# Mutating a nanobody against a BRCT domain-containing protein

The target is a BRCT domain-containing protein from a Dehalococcoidia bacterium, possibly a single domain of it.

Target sequence: MAEKVETEKLPLAGKEFVITGRLESLSRQEAEEKIKALGGTAKDNVTKKTTYLVRGADPGGTKLVKAQELGTPQIDEKELLRILEGKS

Starting nanobody: QVQLQESGGGLVQAGGSLRLSCAASGSISSILYDGWYRQAPGKQRELLASIYSRGVTRYADSVKDRFTISRDNAKNTVYLQINSLKPEDTAVYYCNSDIRTPSRGLVSYWGQGTQVTVSS

Backbone model:
């Protein structure tokens, strides 16, 4: 019988990301996979529930406009990677 | 199953250098991320350096001029060269890797750690 003594919440539980544009360090699919493994979600469209819009290279204008309209925080790839790496 | 094994730690005088290794073994489809972390007694674990699947590296500001991460993909081994060591670098050093396996998809693995002790 295995005992689970760790009660840690997953680090990105409740966080929702939208990625626009290309990432340099890893593919969008890889980034989304990592977000999900940390308990977060990745979506295609910006809504009021979106925690961050992640801007890669050559980002799509529609997502940028929606993020501006809704006041969604925008982060670049460097800050995304910092978030993904901050789990220990 | 996948296992990570760190090696290369030990006792070294201030100003010295060590090369840490982390070898991944088992059924590995791909590695998305390798990171080196450390934890001193009573402190939180901190990220020192990372390397991503496409070879992009990142470093904590506190170590960026002294530490170098690299990877040998043929050996599934990541290295951390740690130079100009200071007593403040004394800690247990851990590797962390995000590894895709055929049966489980992407899972994050931690090694058991290797002690680095820097004497003044």
């Amino acid at each position: 019988m295995a005992e689970k003594v760790e009660t840690e919440k997953l680090p990105l539980a409740g966080k929702e990301f939208v990625i626009t544009g290309r990432l340099e360090s890893l593919s969008r699919q890889e980034a989304e996979e990592k977000i999900k493994a940390l308990g977060g979600t990745a979506k295609d469209n910006v809504t009021k529930k979106t925690t961050y819009l992640v801007r890669g290279a050559d980002p799509g204008g529609t997502k940028l406009v929606k993020a501006q309209e809704l006041g969604t925080p925008q982060i670049d790839e460097k800050e995304l990677l910092r978030i993904l790496e901050g789990k220990s | 199953q996948v296992q990570l094994q760190e090696s290369g730690g030990g006792l070294v005088q201030a100003g010295g250098s060590l090369r840490l290794s982390c070898a991944a073994s088992g059924s590995i489809s791909s590695i998305l991320y390798d990171g080196w972390y450390r934890q001193a007694p009573g402190k939180q674990r901190e990220l020192l350096a990372s390397i991503y699947s496409r070879g992009v590296t990142r470093y904590a500001d506190s170590v960026k001029d002294r530490f170098t991460i690299s990877r040998d993909n043929a050996k599934n081994t990541v290295y951390l060269q740690i130079n100009s060591l200071k007593p403040e670098d004394t800690a247990v050093y851990y590797c962390n890797s995000d590894i895709r396996t055929p049966s489980r998809g992407l899972v994050s693995y931690w090694g058991q750690g290797t002690q680095v002790t820097v004497s003044s």

The site spans helices and loops of the target, where charged Glu30, Glu33, Lys34 and Glu85 accompany polar Ser25 and hydrophobic Leu26 and Leu81. Nothing here is measured: a model predicts every structure and every effect on binding.

Residues are numbered sequentially along each chain, without an antibody numbering scheme. Each mutation alters the nanobody, and each mutant is compared with the working design, the best so far.

## Glutamine in place of Ser108

Ser108, in CDR3, has no lasting contact with the target. With glutamine here, the nanobody is predicted to bind better, and this mutant becomes the working design. Gln108 only grazes target Lys34, while nanobody Arg54 gains a backbone-to-backbone hydrogen bond with target Ser25. The benefit may therefore be indirect.

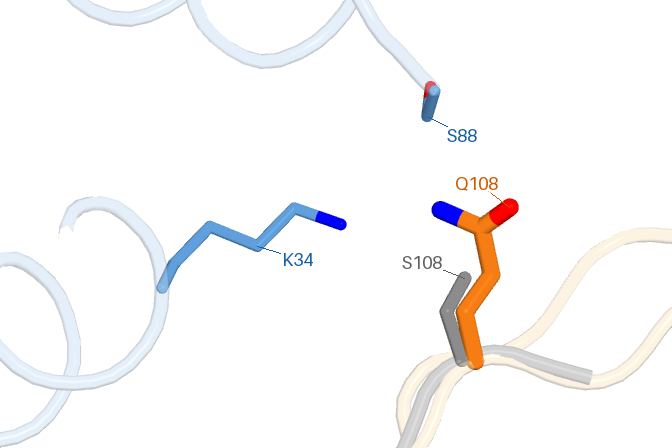
Glutamine in place of Ser108 near target Lys34 and Ser88, with the old side chain gray, the new one orange and target residues blue. These views use one predicted model apiece and draw its polar contacts as dashes; the text follows the consensus of the predictions, so the two can differ.

## Tryptophan in place of Tyr33

Tyr33 of CDR1 rests against target Glu85. Tryptophan leaves predicted binding about the same, so tyrosine stays. The larger ring merely brushes Glu85, and nanobody Leu106 loses its packing on target Lys34. Extra bulk seems to offer nothing here.

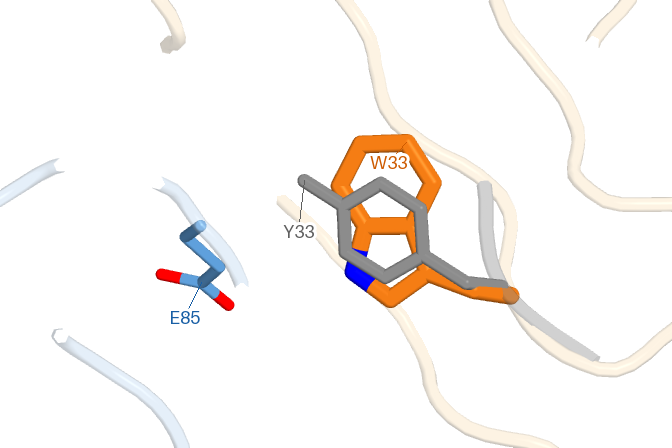
Tryptophan in place of Tyr33, with target Glu85.

## Alanine in place of Tyr33

Alanine removes the ring that lies against target Glu85. The predicted effect is negative, and the mutant is set aside. Ala33 makes no consistent contact, and nanobody Arg54 loses its backbone bond to target Ser25. A methyl group is probably too small to support this part of the interface.

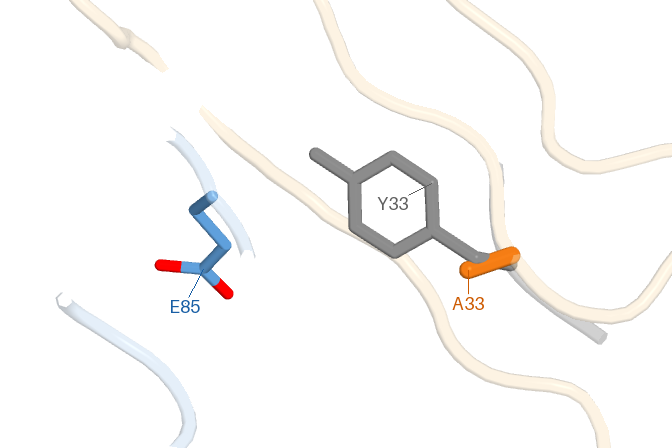
Alanine in place of Tyr33, with target Glu85.

## Tryptophan in place of Leu32

Leu32, also in CDR1, packs against target Glu30. Predicted binding is far weaker with tryptophan, so leucine remains. The mutant has no reliably modelled position on the target, leaving no contacts to interpret. The double ring may not fit the space that leucine occupies.

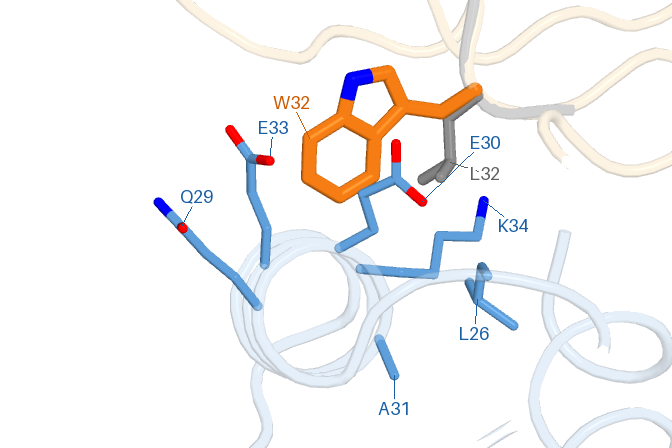
Tryptophan in place of Leu32, laid onto the earlier design's pose near target Leu26, Glu30 and Lys34.

## Tryptophan in place of Tyr52

Tyr52 of CDR2 lies against target Ser25, Leu26, Leu81 and Glu85, and hydrogen-bonds to Glu85. The tryptophan mutant is predicted to bind better and becomes the working design. Trp52 preserves all these contacts and also reaches target Leu84. Its indole probably covers more of the leucine patch while still supplying a hydrogen-bond donor.

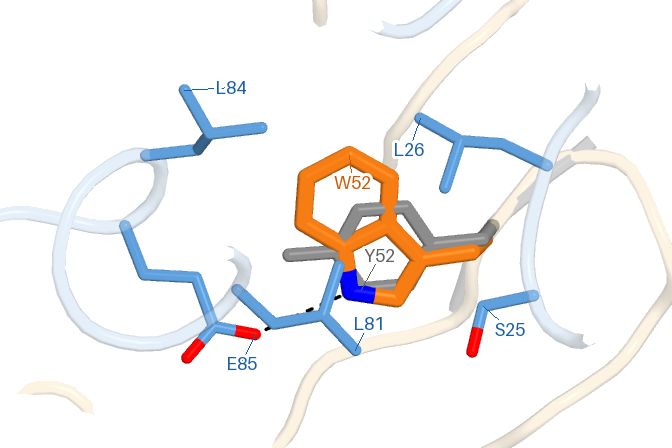
Tryptophan in place of Tyr52, with target Ser25, Leu26, Leu81, Leu84 and Glu85.

## Tyrosine in place of Ser53

Ser53, next along CDR2, hydrogen-bonds to target Glu30. Tyrosine has a strongly negative predicted effect and is rejected. The nanobody adopts a different pose, with Tyr53 just skimming target Pro73. Both side chains carry a hydroxyl, but tyrosine's bulk probably prevents the close approach that serine allows.

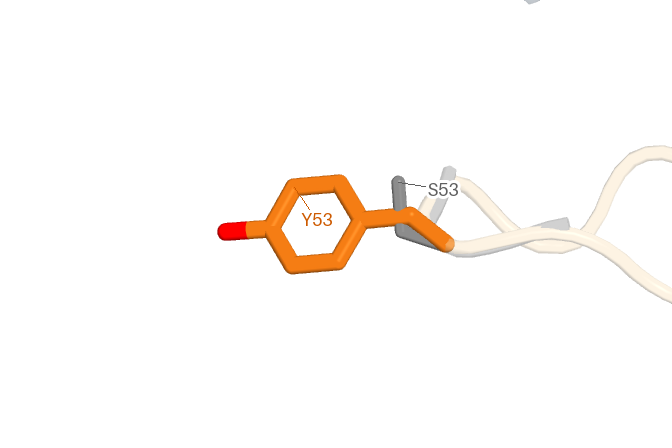
Tyrosine in place of Ser53, with the old binder laid onto the new pose and no target residue close enough to draw.

## Threonine in place of Leu106

Leu106 of CDR3 packs against target Glu33 and Lys34. With threonine, predicted binding is weaker, and leucine is kept. Thr106 trades that packing for a hydrogen bond to Glu33. Nanobody Tyr33 and Trp52 now meet Lys34, but nanobody Leu32 loses its packing on target Leu26, and Arg54 its hydrogen bond to that residue's backbone. The new contacts apparently cannot repay these losses.

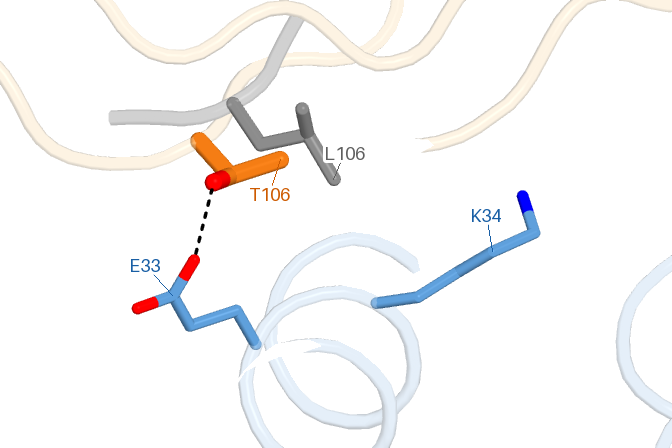
Threonine in place of Leu106, with target Glu33 and Lys34.

## Proline in place of Leu106

Proline substitutes a compact ring for the leucine that spans target Glu33 and Lys34. This mutant is predicted to bind worse and is dropped. Pro106 packs on Glu33 alone. As with threonine, losing contact with Lys34 is a plausible cause.

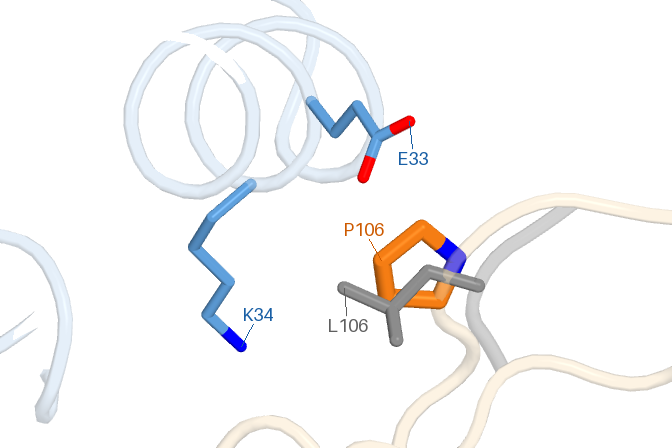
Proline in place of Leu106, with target Glu33 and Lys34.

## Lysine in place of Tyr33

Lysine puts a positive charge where tyrosine meets target Glu85. The predicted effect is neutral, so the working design stands. Lys33 makes only glancing contact with Glu85 and forms no salt bridge. Taken with tryptophan and alanine, this suggests that a sizeable side chain matters more than its chemistry.

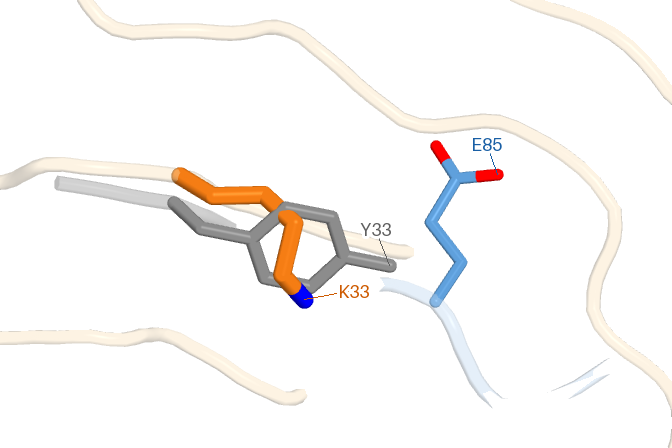
Lysine in place of Tyr33, with target Glu85.

## Histidine in place of Val56

Val56 of CDR2 sits against target Ser25. Histidine makes little difference to predicted binding, and valine is retained. His56 packs on the same serine and finds no other partner, which may explain why the exchange matters so little.

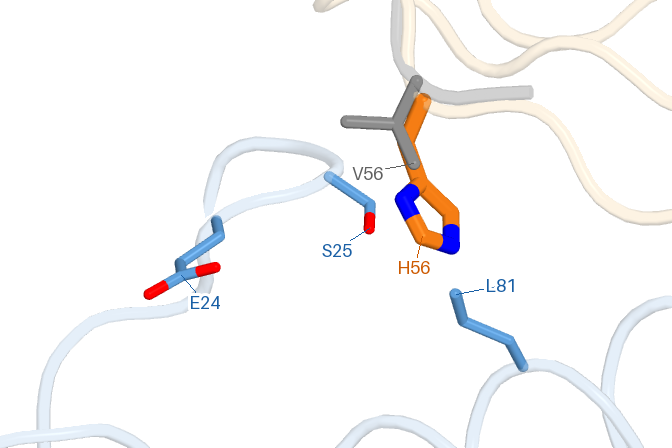
Histidine in place of Val56, with target Glu24, Ser25 and Leu81.

## Aspartate in place of Arg58

Arg58 of CDR2 packs against target Leu81 and Glu85 and forms a salt bridge with Glu85. The aspartate mutant is predicted to bind far worse and is discarded. The pose shifts, leaving Asp58 in faint contact with target Lys49, and nanobody Trp52 loses its hydrogen bond to Glu85. A short acidic side chain probably both repels the glutamate and forfeits arginine's packing.

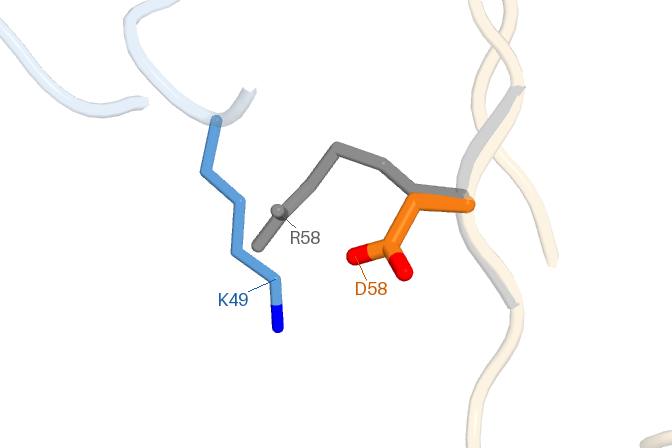
Aspartate in place of Arg58 near target Lys49, with the old binder laid onto the new pose.

## Tryptophan in place of Leu106

Tryptophan brings a larger side chain to leucine's place against target Glu33 and Lys34. Predicted binding is weaker, so the mutation is not adopted. Trp106 packs on Glu33 and hydrogen-bonds to it, but misses Lys34. Threonine and proline share this loss, suggesting that leucine's shape suits contact with both residues.

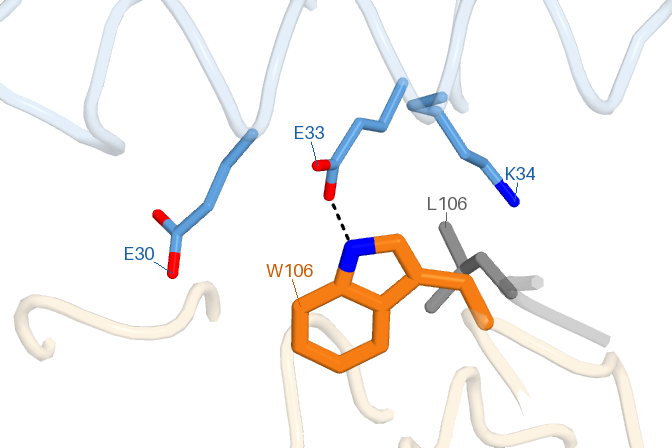
Tryptophan in place of Leu106, with target Glu30, Glu33 and Lys34.

## Proline in place of Asp98

Asp98 of CDR3 both packs against target Lys34 and pairs with its charge. Proline has a negative predicted effect, and aspartate stays. Pro98 keeps the packing but cannot form the salt bridge. Nanobody Gln108 gains a hydrogen bond to Lys34, apparently an insufficient substitute.

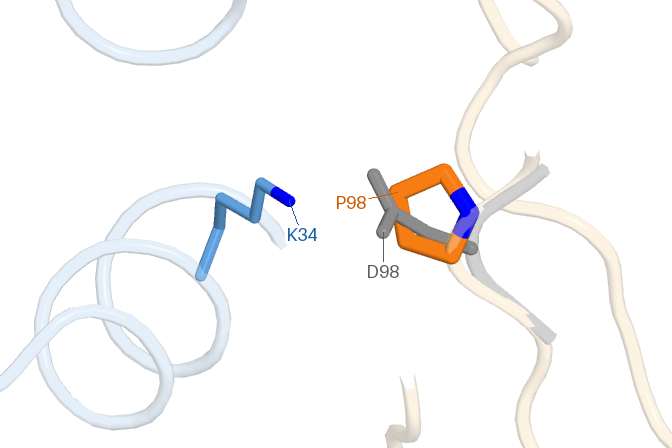
Proline in place of Asp98, with target Lys34.

## Phenylalanine in place of Leu32

In the current working design, Leu32 touches target Leu26, Glu30 and Lys34. The phenylalanine mutant is predicted to bind worse and is not kept. Phe32 packs on target Glu30 and Glu33, giving up Leu26 and Lys34. Like tryptophan, this flat ring seems to fit less well than a branched aliphatic chain.

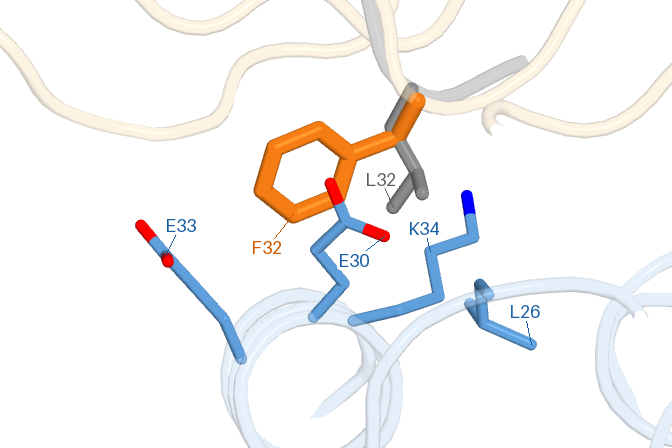
Phenylalanine in place of Leu32, with target Leu26, Glu30, Glu33 and Lys34.

## Proline in place of Arg100

Arg100 of CDR3 forms a salt bridge with target Glu33. With proline, predicted binding is stronger, and the mutant becomes the working design. Pro100 has no persistent target contact. Nanobody Leu106 gains packing on target Ala37, while Leu32 loses target Leu26. These contacts do not clearly explain the gain, though proline may stiffen the loop in a useful shape.

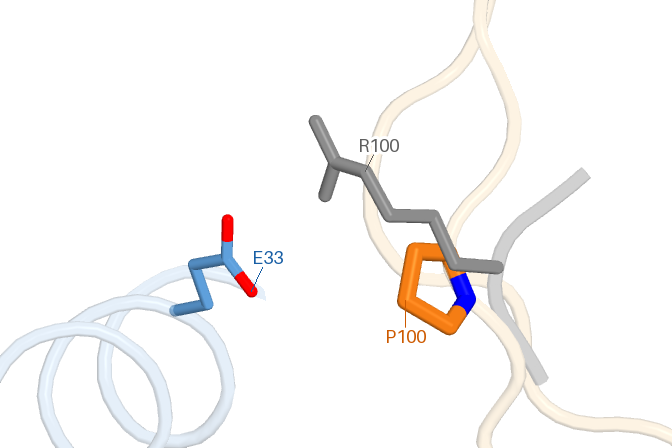
Proline in place of Arg100, with target Glu33.

## Lysine in place of Leu32

Lysine introduces a positive charge where Leu32 packs on target Glu30. The predicted effect is strongly negative, so leucine is retained. No dependable pose emerges, despite the opposite charge nearby. Together with the aromatic mutants, this suggests that the position needs both leucine's shape and its hydrophobicity.

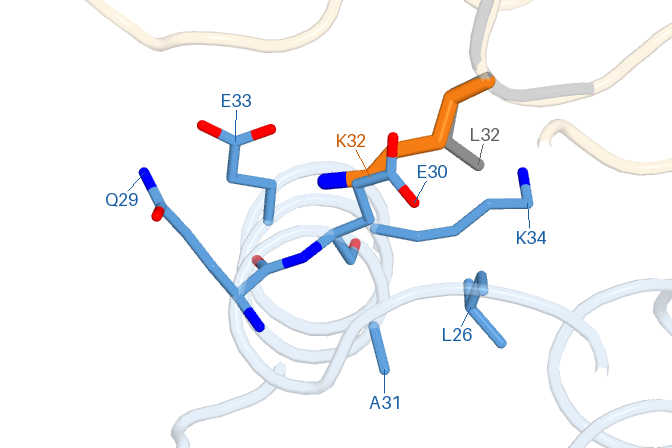
Lysine in place of Leu32, laid onto the earlier design's pose near target Leu26, Glu30 and Lys34.

## The resulting design

The best design carries glutamine in place of Ser108, tryptophan in place of Tyr52 and proline in place of Arg100. It is predicted to bind far better than the starting nanobody, and its interface is modelled with confidence.

Final sequence: QVQLQESGGGLVQAGGSLRLSCAASGSISSILYDGWYRQAPGKQRELLASIWSRGVTRYADSVKDRFTISRDNAKNTVYLQINSLKPEDTAVYYCNSDIPTPSRGLVQYWGQGTQVTVSS

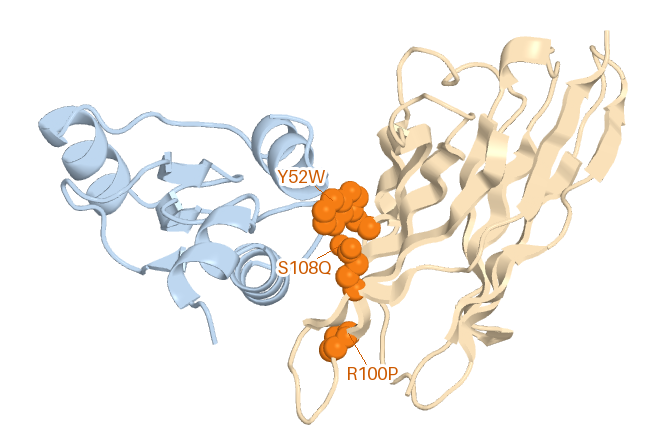
The final complex, with the target pale blue, the binder pale orange and side chains that differ from the start as orange spheres.

## What this target wants from a binder

The predictions favor an interface built around CDR2. Nanobody Trp52 covers target Leu26, Leu81 and Leu84, and joins Ser50 and positively charged Arg58 in bonding to target Glu85. Small, polar Ser53 meets target Glu30, while Arg54 holds the backbone of target Leu23, Ser25 and Leu26.

Elsewhere on the nanobody, they favor leucine at 32 and 106, and aspartate at 98 opposite target Lys34. Glutamine at 108 and proline at 100 appear to help indirectly. Position 33 accepts several large side chains, and 56 takes valine or histidine.

The predictions argue against aromatics or lysine at 32, alanine at 33, a bulky ring at 53, an acid at 58, proline at 98, and replacements at 106 that abandon target Lys34.